The target is a CptIN family toxin from a type III toxin-antitoxin system of Mycoplasma anserisalpingitidis: MKVKEGYCYHIKDEFFIKFDSQNLLINKEDNGYRPHFYAIRDFENNEILWMIPISSRIKKYKKIMNDKFSKFNRCNTIVIGEFAHRQRAFLIQNAFPIKETYIDHIHVI

We start from a 76-residue minibinder: NSSSLLSEVSAAIQFYLKSAKKLKGKSSPEIEKAIRKAKANYEEKKKSDPKEAQKALINYKKALIFSLKSQLLANQ

Predicted complex (target, then binder):
């Protein structure tokens, strides 16, 4: 499977099992598996992809963003945006590297 | 979807990763030491300084994902 930047994917459970000591967000939450946004390929090692978990818990993450704005006059660790006609939180603070072999399939909306 | 969203997310992750590059080229023991130091700093700040605790947490997370990148490259 060829992956493209700017698309969301589901990641194999084996990645999270193998690297469970890395304190990553849970791969399955609520009513399904968490989609991950393929943001960029690593500039130094082209076999590494940088993934960003996304969340539909907009109220939660807007509260966190507002708190960071009040403390730091900015928030550069969470981005709220519309994706497929719904608001989503892009959790930059939870980004992680992966190899393409751990990507299972494209997230269908 | 929109070019504005893609640009914003891309700029945010690039900025986030910029500071993680300071662990570039470090040995596995050096990375592990950086993780332990970052974790200890976070635990200390959690008790004493909530604003600094948020910054310390981000630094700890950056150390962890840099360690993960090194593990992925070593595993082939």
């Amino acid at each position: 499977m060829k992956v493209k930047e700017g698309y969301c994917y589901h990641i194999k459970d084996e990645f999270f099992i193998k690297f469970d000591s890395q304190n990553l967000l849970i791969n399955k939450e609520d009513n399904g598996y968490r989609p991950h946004f393929y943001a960029i390929r690593d500039f130094e090692n082209n076999e590494i992809l940088w993934m960003i978990p996304i969340s539909s818990r907009i109220k939660k993450y807007k509260k966190i963003m507002n708190d960071k704005f009040s403390k730091f006059n900015r928030c550069n660790t969470i981005v709220i945006g519309e994706f497929a006609h719904r608001q989503r939180a892009f959790l930059i603070q939870n980004a992680f590297p992966i190899k393409e072999t751990y990507i299972d399939h494209i997230h269908v909306i | 979807n929109s070019s504005s969203l893609l640009s914003e997310v891309s700029a945010a992750i690039q900025f986030y990763l910029k500071s993680a590059k300071k662990l570039k080229g470090k040995s596995s023991p050096e990375i592990e030491k950086a993780i332990r130091k970052a974790k200890a700093n976070y635990e200390e700040k959690k008790k004493s300084d909530p604003k600094e605790a948020q910054k310390a947490l981000i630094n700890y997370k950056k150390a962890l994902i840099f360690s993960l990148k090194s593990q992925l490259l070593a595993n082939q």

The site is a largely hydrophobic stretch of strands bordered by loops. The binder's first helix lies across target F37, I40, V79, F90 and I92. Its third helix covers target F19, I48, W50 and P97, beside the acidic D42 and E44. Every structure and outcome here is computed, and none is measured. Each candidate adds binder mutations to the best design so far, which we call the parent.

## Candidate 1

K51P/I58R leaves predicted binding about the same. Proline gives up the lysine's hydrogen bond to the target K71 backbone, while arginine loses the isoleucine's contact with target T77 and brings a like charge near target K68. Both look unfavorable, so this edge of the site may be forgiving. The parent stays.

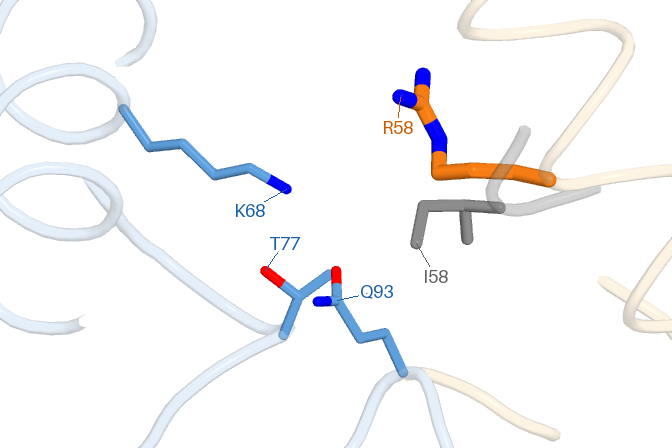
I58R near target K68, T77 and Q93, with the old side chain gray, the new one orange and target residues blue. Only one of the repeated predictions is pictured each time, with dashes for its possible hydrogen bonds; only those that persist from model to model count as bonds in the text.

## Candidate 2

I35V/K61R is a predicted gain. Binder position 35, in the second helix, has no lasting target contact with either side chain, and position 61 only grazes target Q93 and N94 before and after. The contacts do not explain the result, but this becomes the parent.

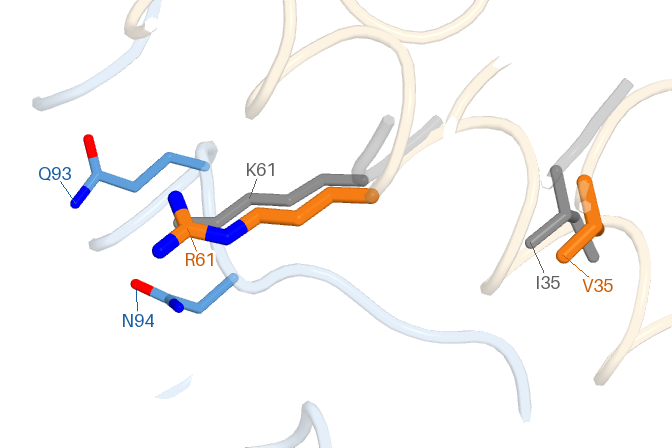
K61R and I35V, with target Q93 and N94.

## Candidate 3

Y16F/I65V is expected to hurt. Without its hydroxyl, binder residue 16 cannot hydrogen-bond to the target Q93 backbone, and its ring sits more loosely. The smaller valine keeps target W50 and F96 but loses P97. Either loss could matter, and we keep neither mutation.

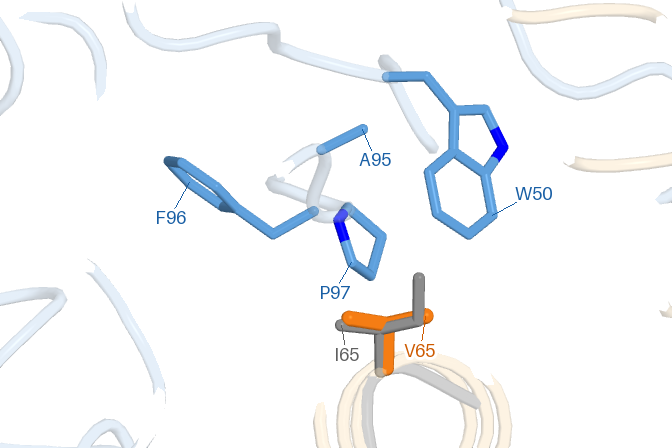
I65V beside target W50, F96 and P97.

## Candidate 4

With S10A/S70A, the prediction hardly moves. Binder S10 loses its hydrogen bond to the target A39 backbone, which suggests that bond is dispensable. Position 70 has no stable partner on the target either way. Both serines stay.

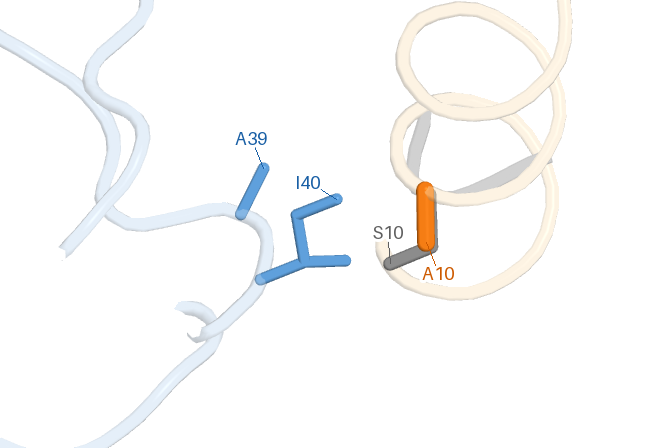
S10A beside target A39 and I40.

## Candidate 5

Y16F/N75E is about as likely to bind as the parent, by the model. The phenylalanine again lacks the backbone hydrogen bond, though it now rests against target I92 and Q93. Replacing a loosely engaged asparagine, the glutamate forms salt bridges to target K18 and K99 and a hydrogen bond to Y102. The effects may cancel or both be small; the parent stands.

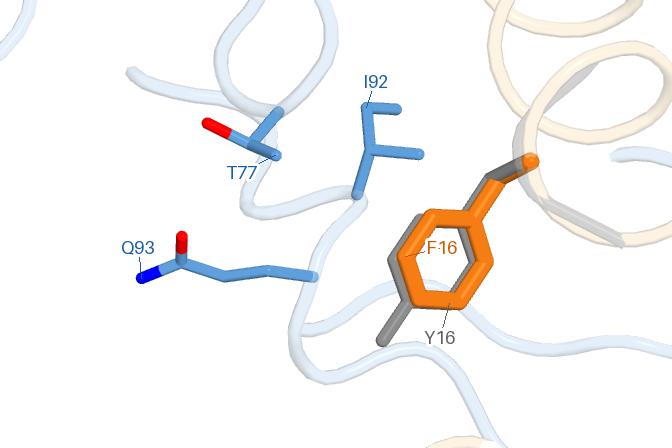
Y16F with target T77, I92 and Q93.

## Candidate 6

Y16H/K24N brings no clear predicted change. Histidine keeps target I92 but loses T77 and Q93, while asparagine touches target E44 as the lysine did. The tyrosine's hydrogen bond seems not to be essential. Neither mutation is carried forward.

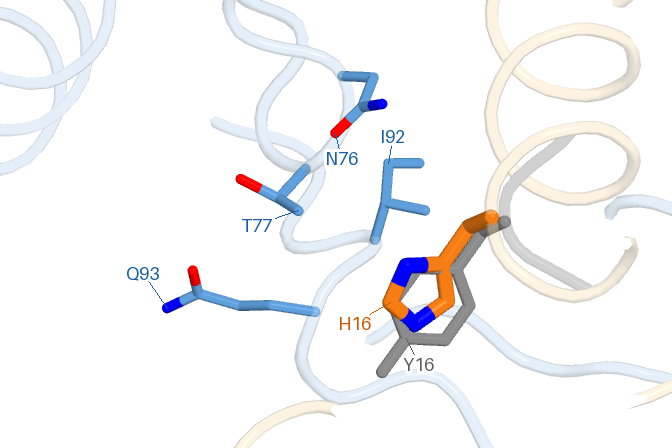
Y16H near target T77, I92 and Q93.

## Candidate 7

E8Q/L17P gives a large predicted loss and is dropped. Glutamine loosens the contact with target V79. Proline still meets target W50, but neighboring binder Y16 loses target T77 and I92. Proline lacks the amide hydrogen a helix relies on, so distortion of the first helix is a plausible cause, though not one this pair isolates.

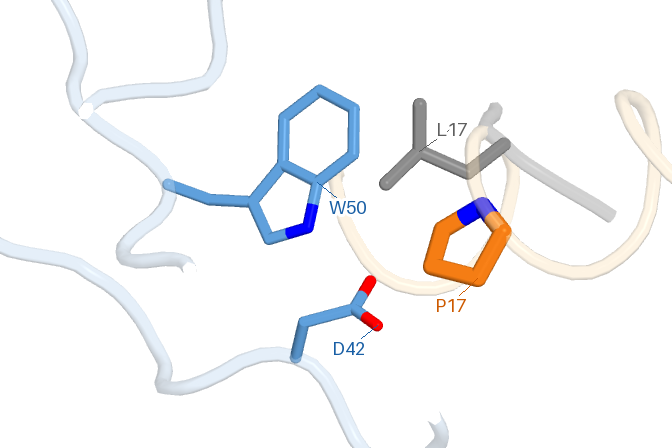
L17P near target D42 and W50, with the old binder laid onto the new pose.

## Candidate 8

L6K/K69Y makes binding more likely, by the model. Binder K69 formed salt bridges with target D42 and E44. Tyrosine instead hydrogen-bonds to target D42 and N45, and extends the packing from P97 to I48 and W50. A ring tipped with a hydroxyl seems suited to this border between hydrophobic and polar surface. The new lysine at position 6 keeps target G6 but loses E5 and F37. We cannot divide the credit, and both mutations enter the parent.

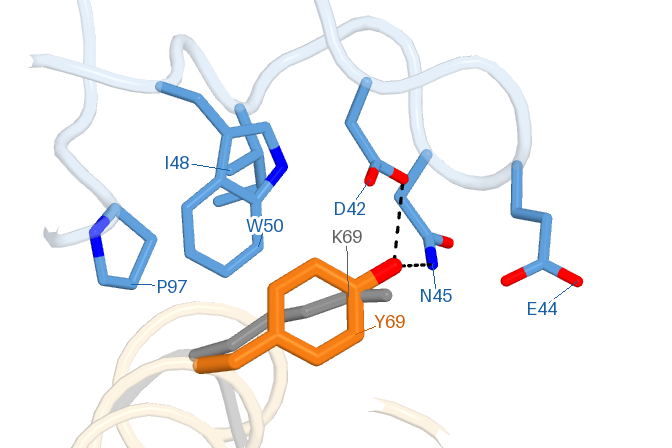
K69Y among target D42, N45, I48, W50 and P97.

## Candidate 9

I13L/N75E is expected to make little difference. Leucine trades target A39 and A95 for W50 and I92, staying on hydrophobic surface. The glutamate again pairs with target K18 and K99, perhaps to little effect because salt bridges near a chain end compete with water. We keep the parent.

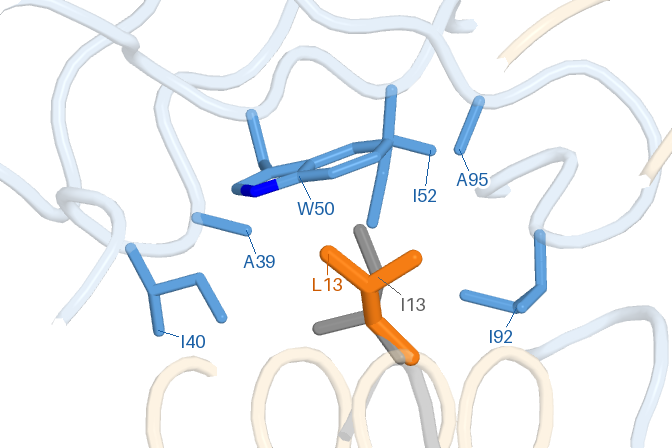
I13L among target I40, W50, I52 and I92.

## Candidate 10

F15Y/Y69H is expected to hurt badly. Binder residue 15 touches target N76 with either ring. Histidine keeps the hydrogen bond to target D42 and the contacts with I48, W50 and P97, but loses the bond to N45. Its shorter reach may matter, although such modest changes hardly explain so large a drop. Neither mutation is kept.

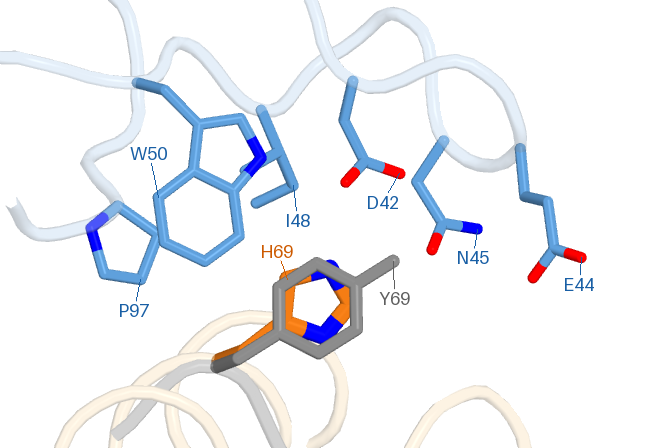
Y69H with target D42, N45, I48 and W50.

## Candidate 11

By the model, Q14R/L68I is far less likely to bind. Arginine loses only a glancing contact with target I40. Isoleucine retains target F15, F19 and P97 and adds L24. The contacts offer no clear explanation; one possibility is that isoleucine, branched close to the backbone, suits the helix less well. The parent is unchanged.

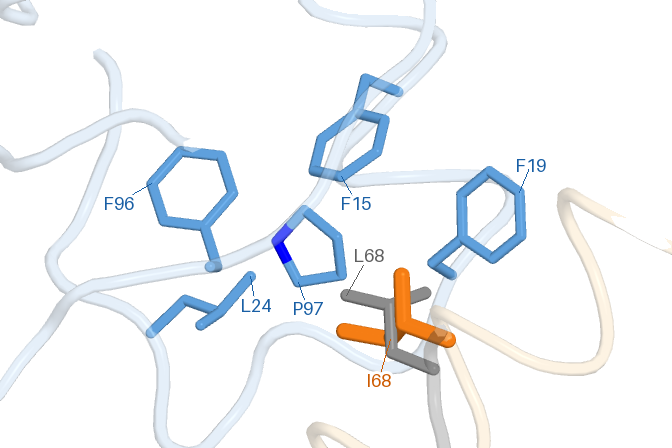
L68I among target F15, F19, L24 and P97.

## Candidate 12

Y69K/N75E is a predicted loss, and we set it aside. Lysine restores a salt bridge to target D42 but gives up I48, W50 and the hydrogen bond to N45. The glutamate again reaches target K18 and K99. Since N75E appeared in two neutral candidates, removing the tyrosine is the likelier cause.

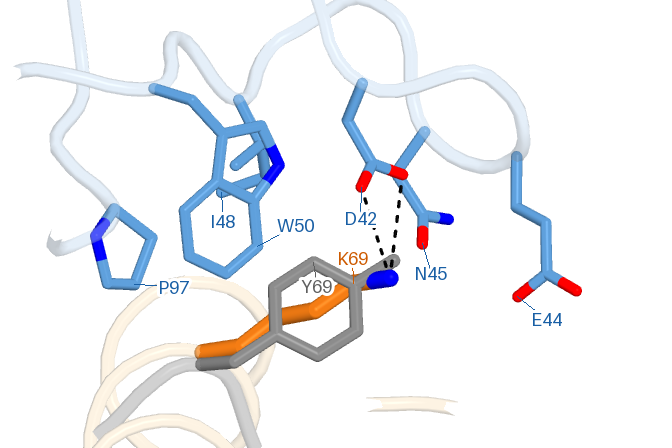
Y69K with target D42, I48, W50 and P97.

## Candidate 13

For E8M/S10Y, the predicted loss is large. Methionine reaches beyond target V79 to N76 and I92, and tyrosine leans on target I40, which serine only brushed. But the binder shifts, and its V9 loses target F37. The added bulk may unseat the first helix, so more local contact need not mean a better fit. The parent stays.

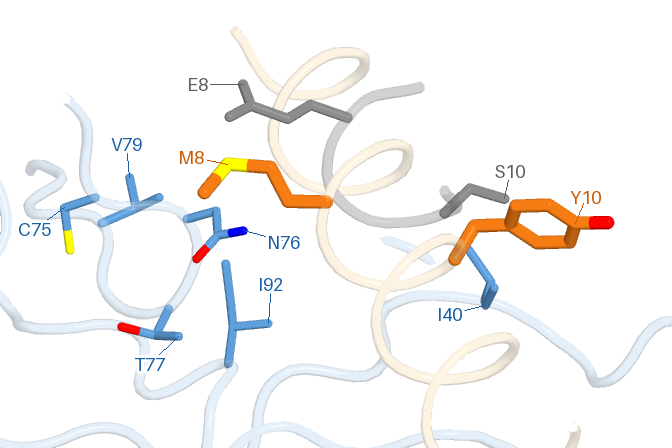
E8M and S10Y near target I40, N76, V79 and I92, with the old binder laid onto the new pose.

## Candidate 14

A12W/Q71F makes binding much less likely, by the model. Tryptophan keeps the alanine's contact with target I92, adds Q93 and hydrogen-bonds to the N76 backbone. Phenylalanine meets target F19, as glutamine did. Again the pose moves, possibly because tryptophan cannot fit in the space alanine occupied. Both mutations are discarded.

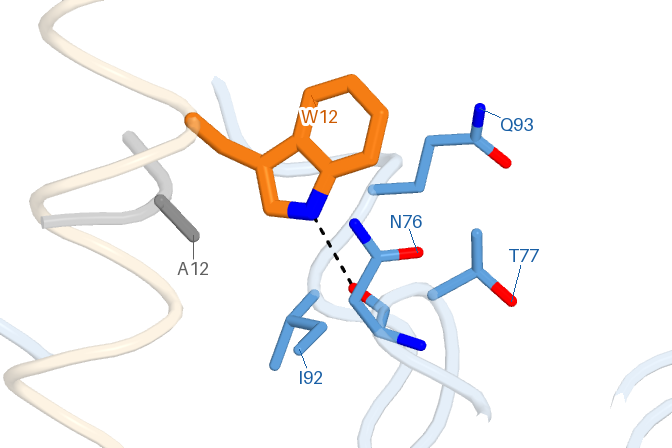
A12W near target N76, I92 and Q93, with the old binder laid onto the new pose.

## Candidate 15

E8D/L72H is expected to hurt substantially. The shorter aspartate no longer reaches target V79. Histidine keeps the leucine's neighbors and adds a hydrogen bond to the target P97 backbone, but binder L73 loses target E47 and I48. A polar ring may sit poorly in this hydrophobic spot, though either mutation could be responsible. We take neither.

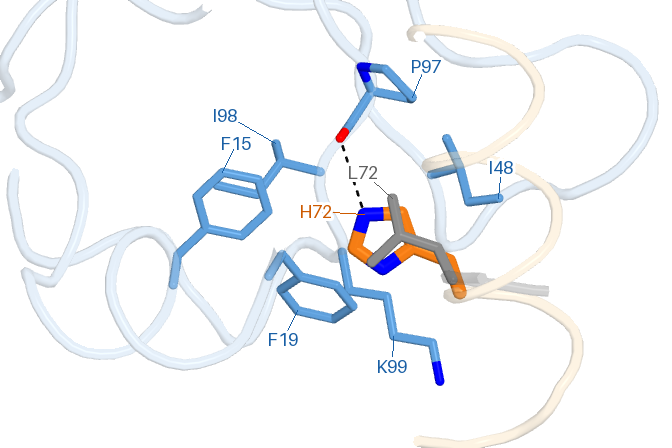
L72H among target F19, I48, P97 and I98.

## Candidate 16

A large predicted loss follows from K6V/V9Y. Binder position 6 switches from target G6 to F37, while position 9 loses F37 and keeps V79 and F90. Binder E8, F15 and Y16 also lose contacts, as if the larger ring were propping the helix away. The parent remains.

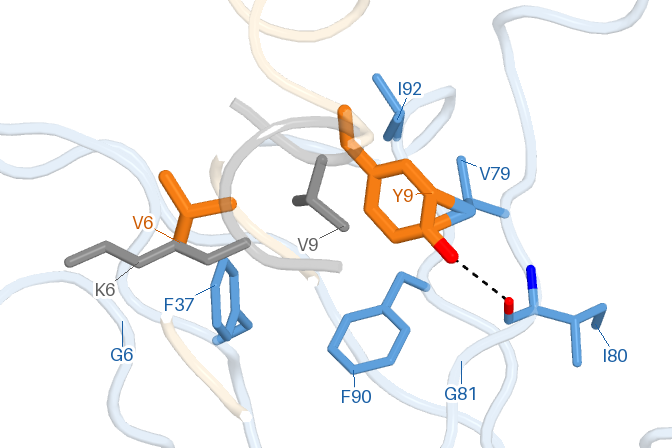
V9Y and K6V with target G6, F37, V79 and F90.

## Candidate 17

I13L/Q14K comes out roughly level in predicted binding. Leucine keeps target I40 and I52 and exchanges A39 and A95 for W50, and lysine settles against I40 more fully than glutamine did. Position 13 appears to accept either aliphatic side chain, but the parent is retained.

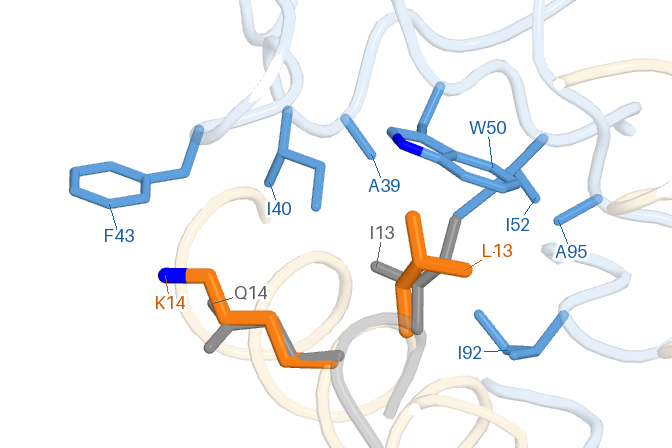
I13L and Q14K with target I40, W50 and I52.

## Candidate 18

L72S/Q76K produces a steep predicted loss and is not kept. Serine preserves the backbone hydrogen bond to target K99 but loses all the leucine's packing, including target F19, I48 and P97. Lysine loses the glutamine's hydrogen bond to target E47. The vacated hydrophobic patch is the more plausible cause, though the two are not separated here.

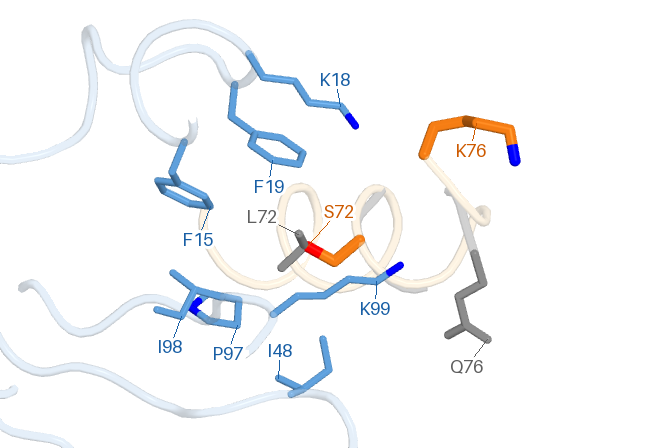
L72S and Q76K with target F19, I48, P97 and K99.

## What the target favors

The best design carries L6K/I35V/K61R/K69Y. It has a confidently modelled interface and is predicted to be more likely to bind than the start: NSSSLKSEVSAAIQFYLKSAKKLKGKSSPEIEKAVRKAKANYEEKKKSDPKEAQKALINYRKALIFSLYSQLLANQ

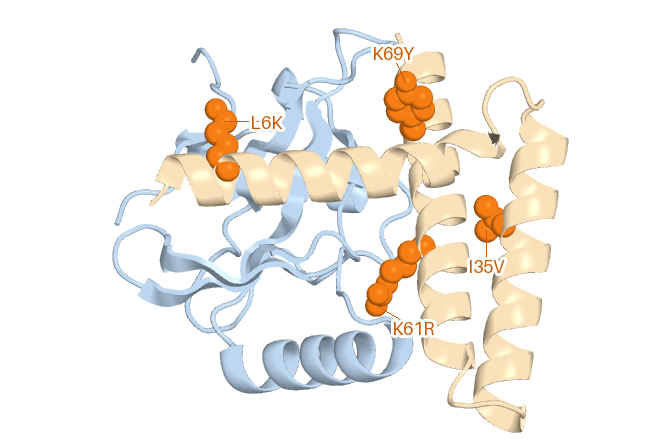
The final complex, with the target pale blue, the binder pale orange and the side chains changed from the start as orange spheres.

The predictions favor two helices with closely fitted hydrophobic faces. On the first, that means compact side chains at binder V9 and A12, facing target F37, V79, F90 and I92, and isoleucine or leucine at position 13, over target I40 and I52. Position 16 can tolerate other rings, with no sign that they beat tyrosine. Binder E8 is best left beside target V79, since every pair that altered it fared much worse.

On the third helix, they favor binder I65 against target W50 and leucines at 68 and 72 against target F19 and P97. At position 69 they favor tyrosine, which covers target I48 and W50 while hydrogen-bonding to D42 and N45.

They argue against proline or added bulk along the first helix's contact face, and against polar residues at binder position 72. Extra salt bridges from position 75 show no clear benefit. Because the mutations came in pairs, each of these single-position preferences remains an inference.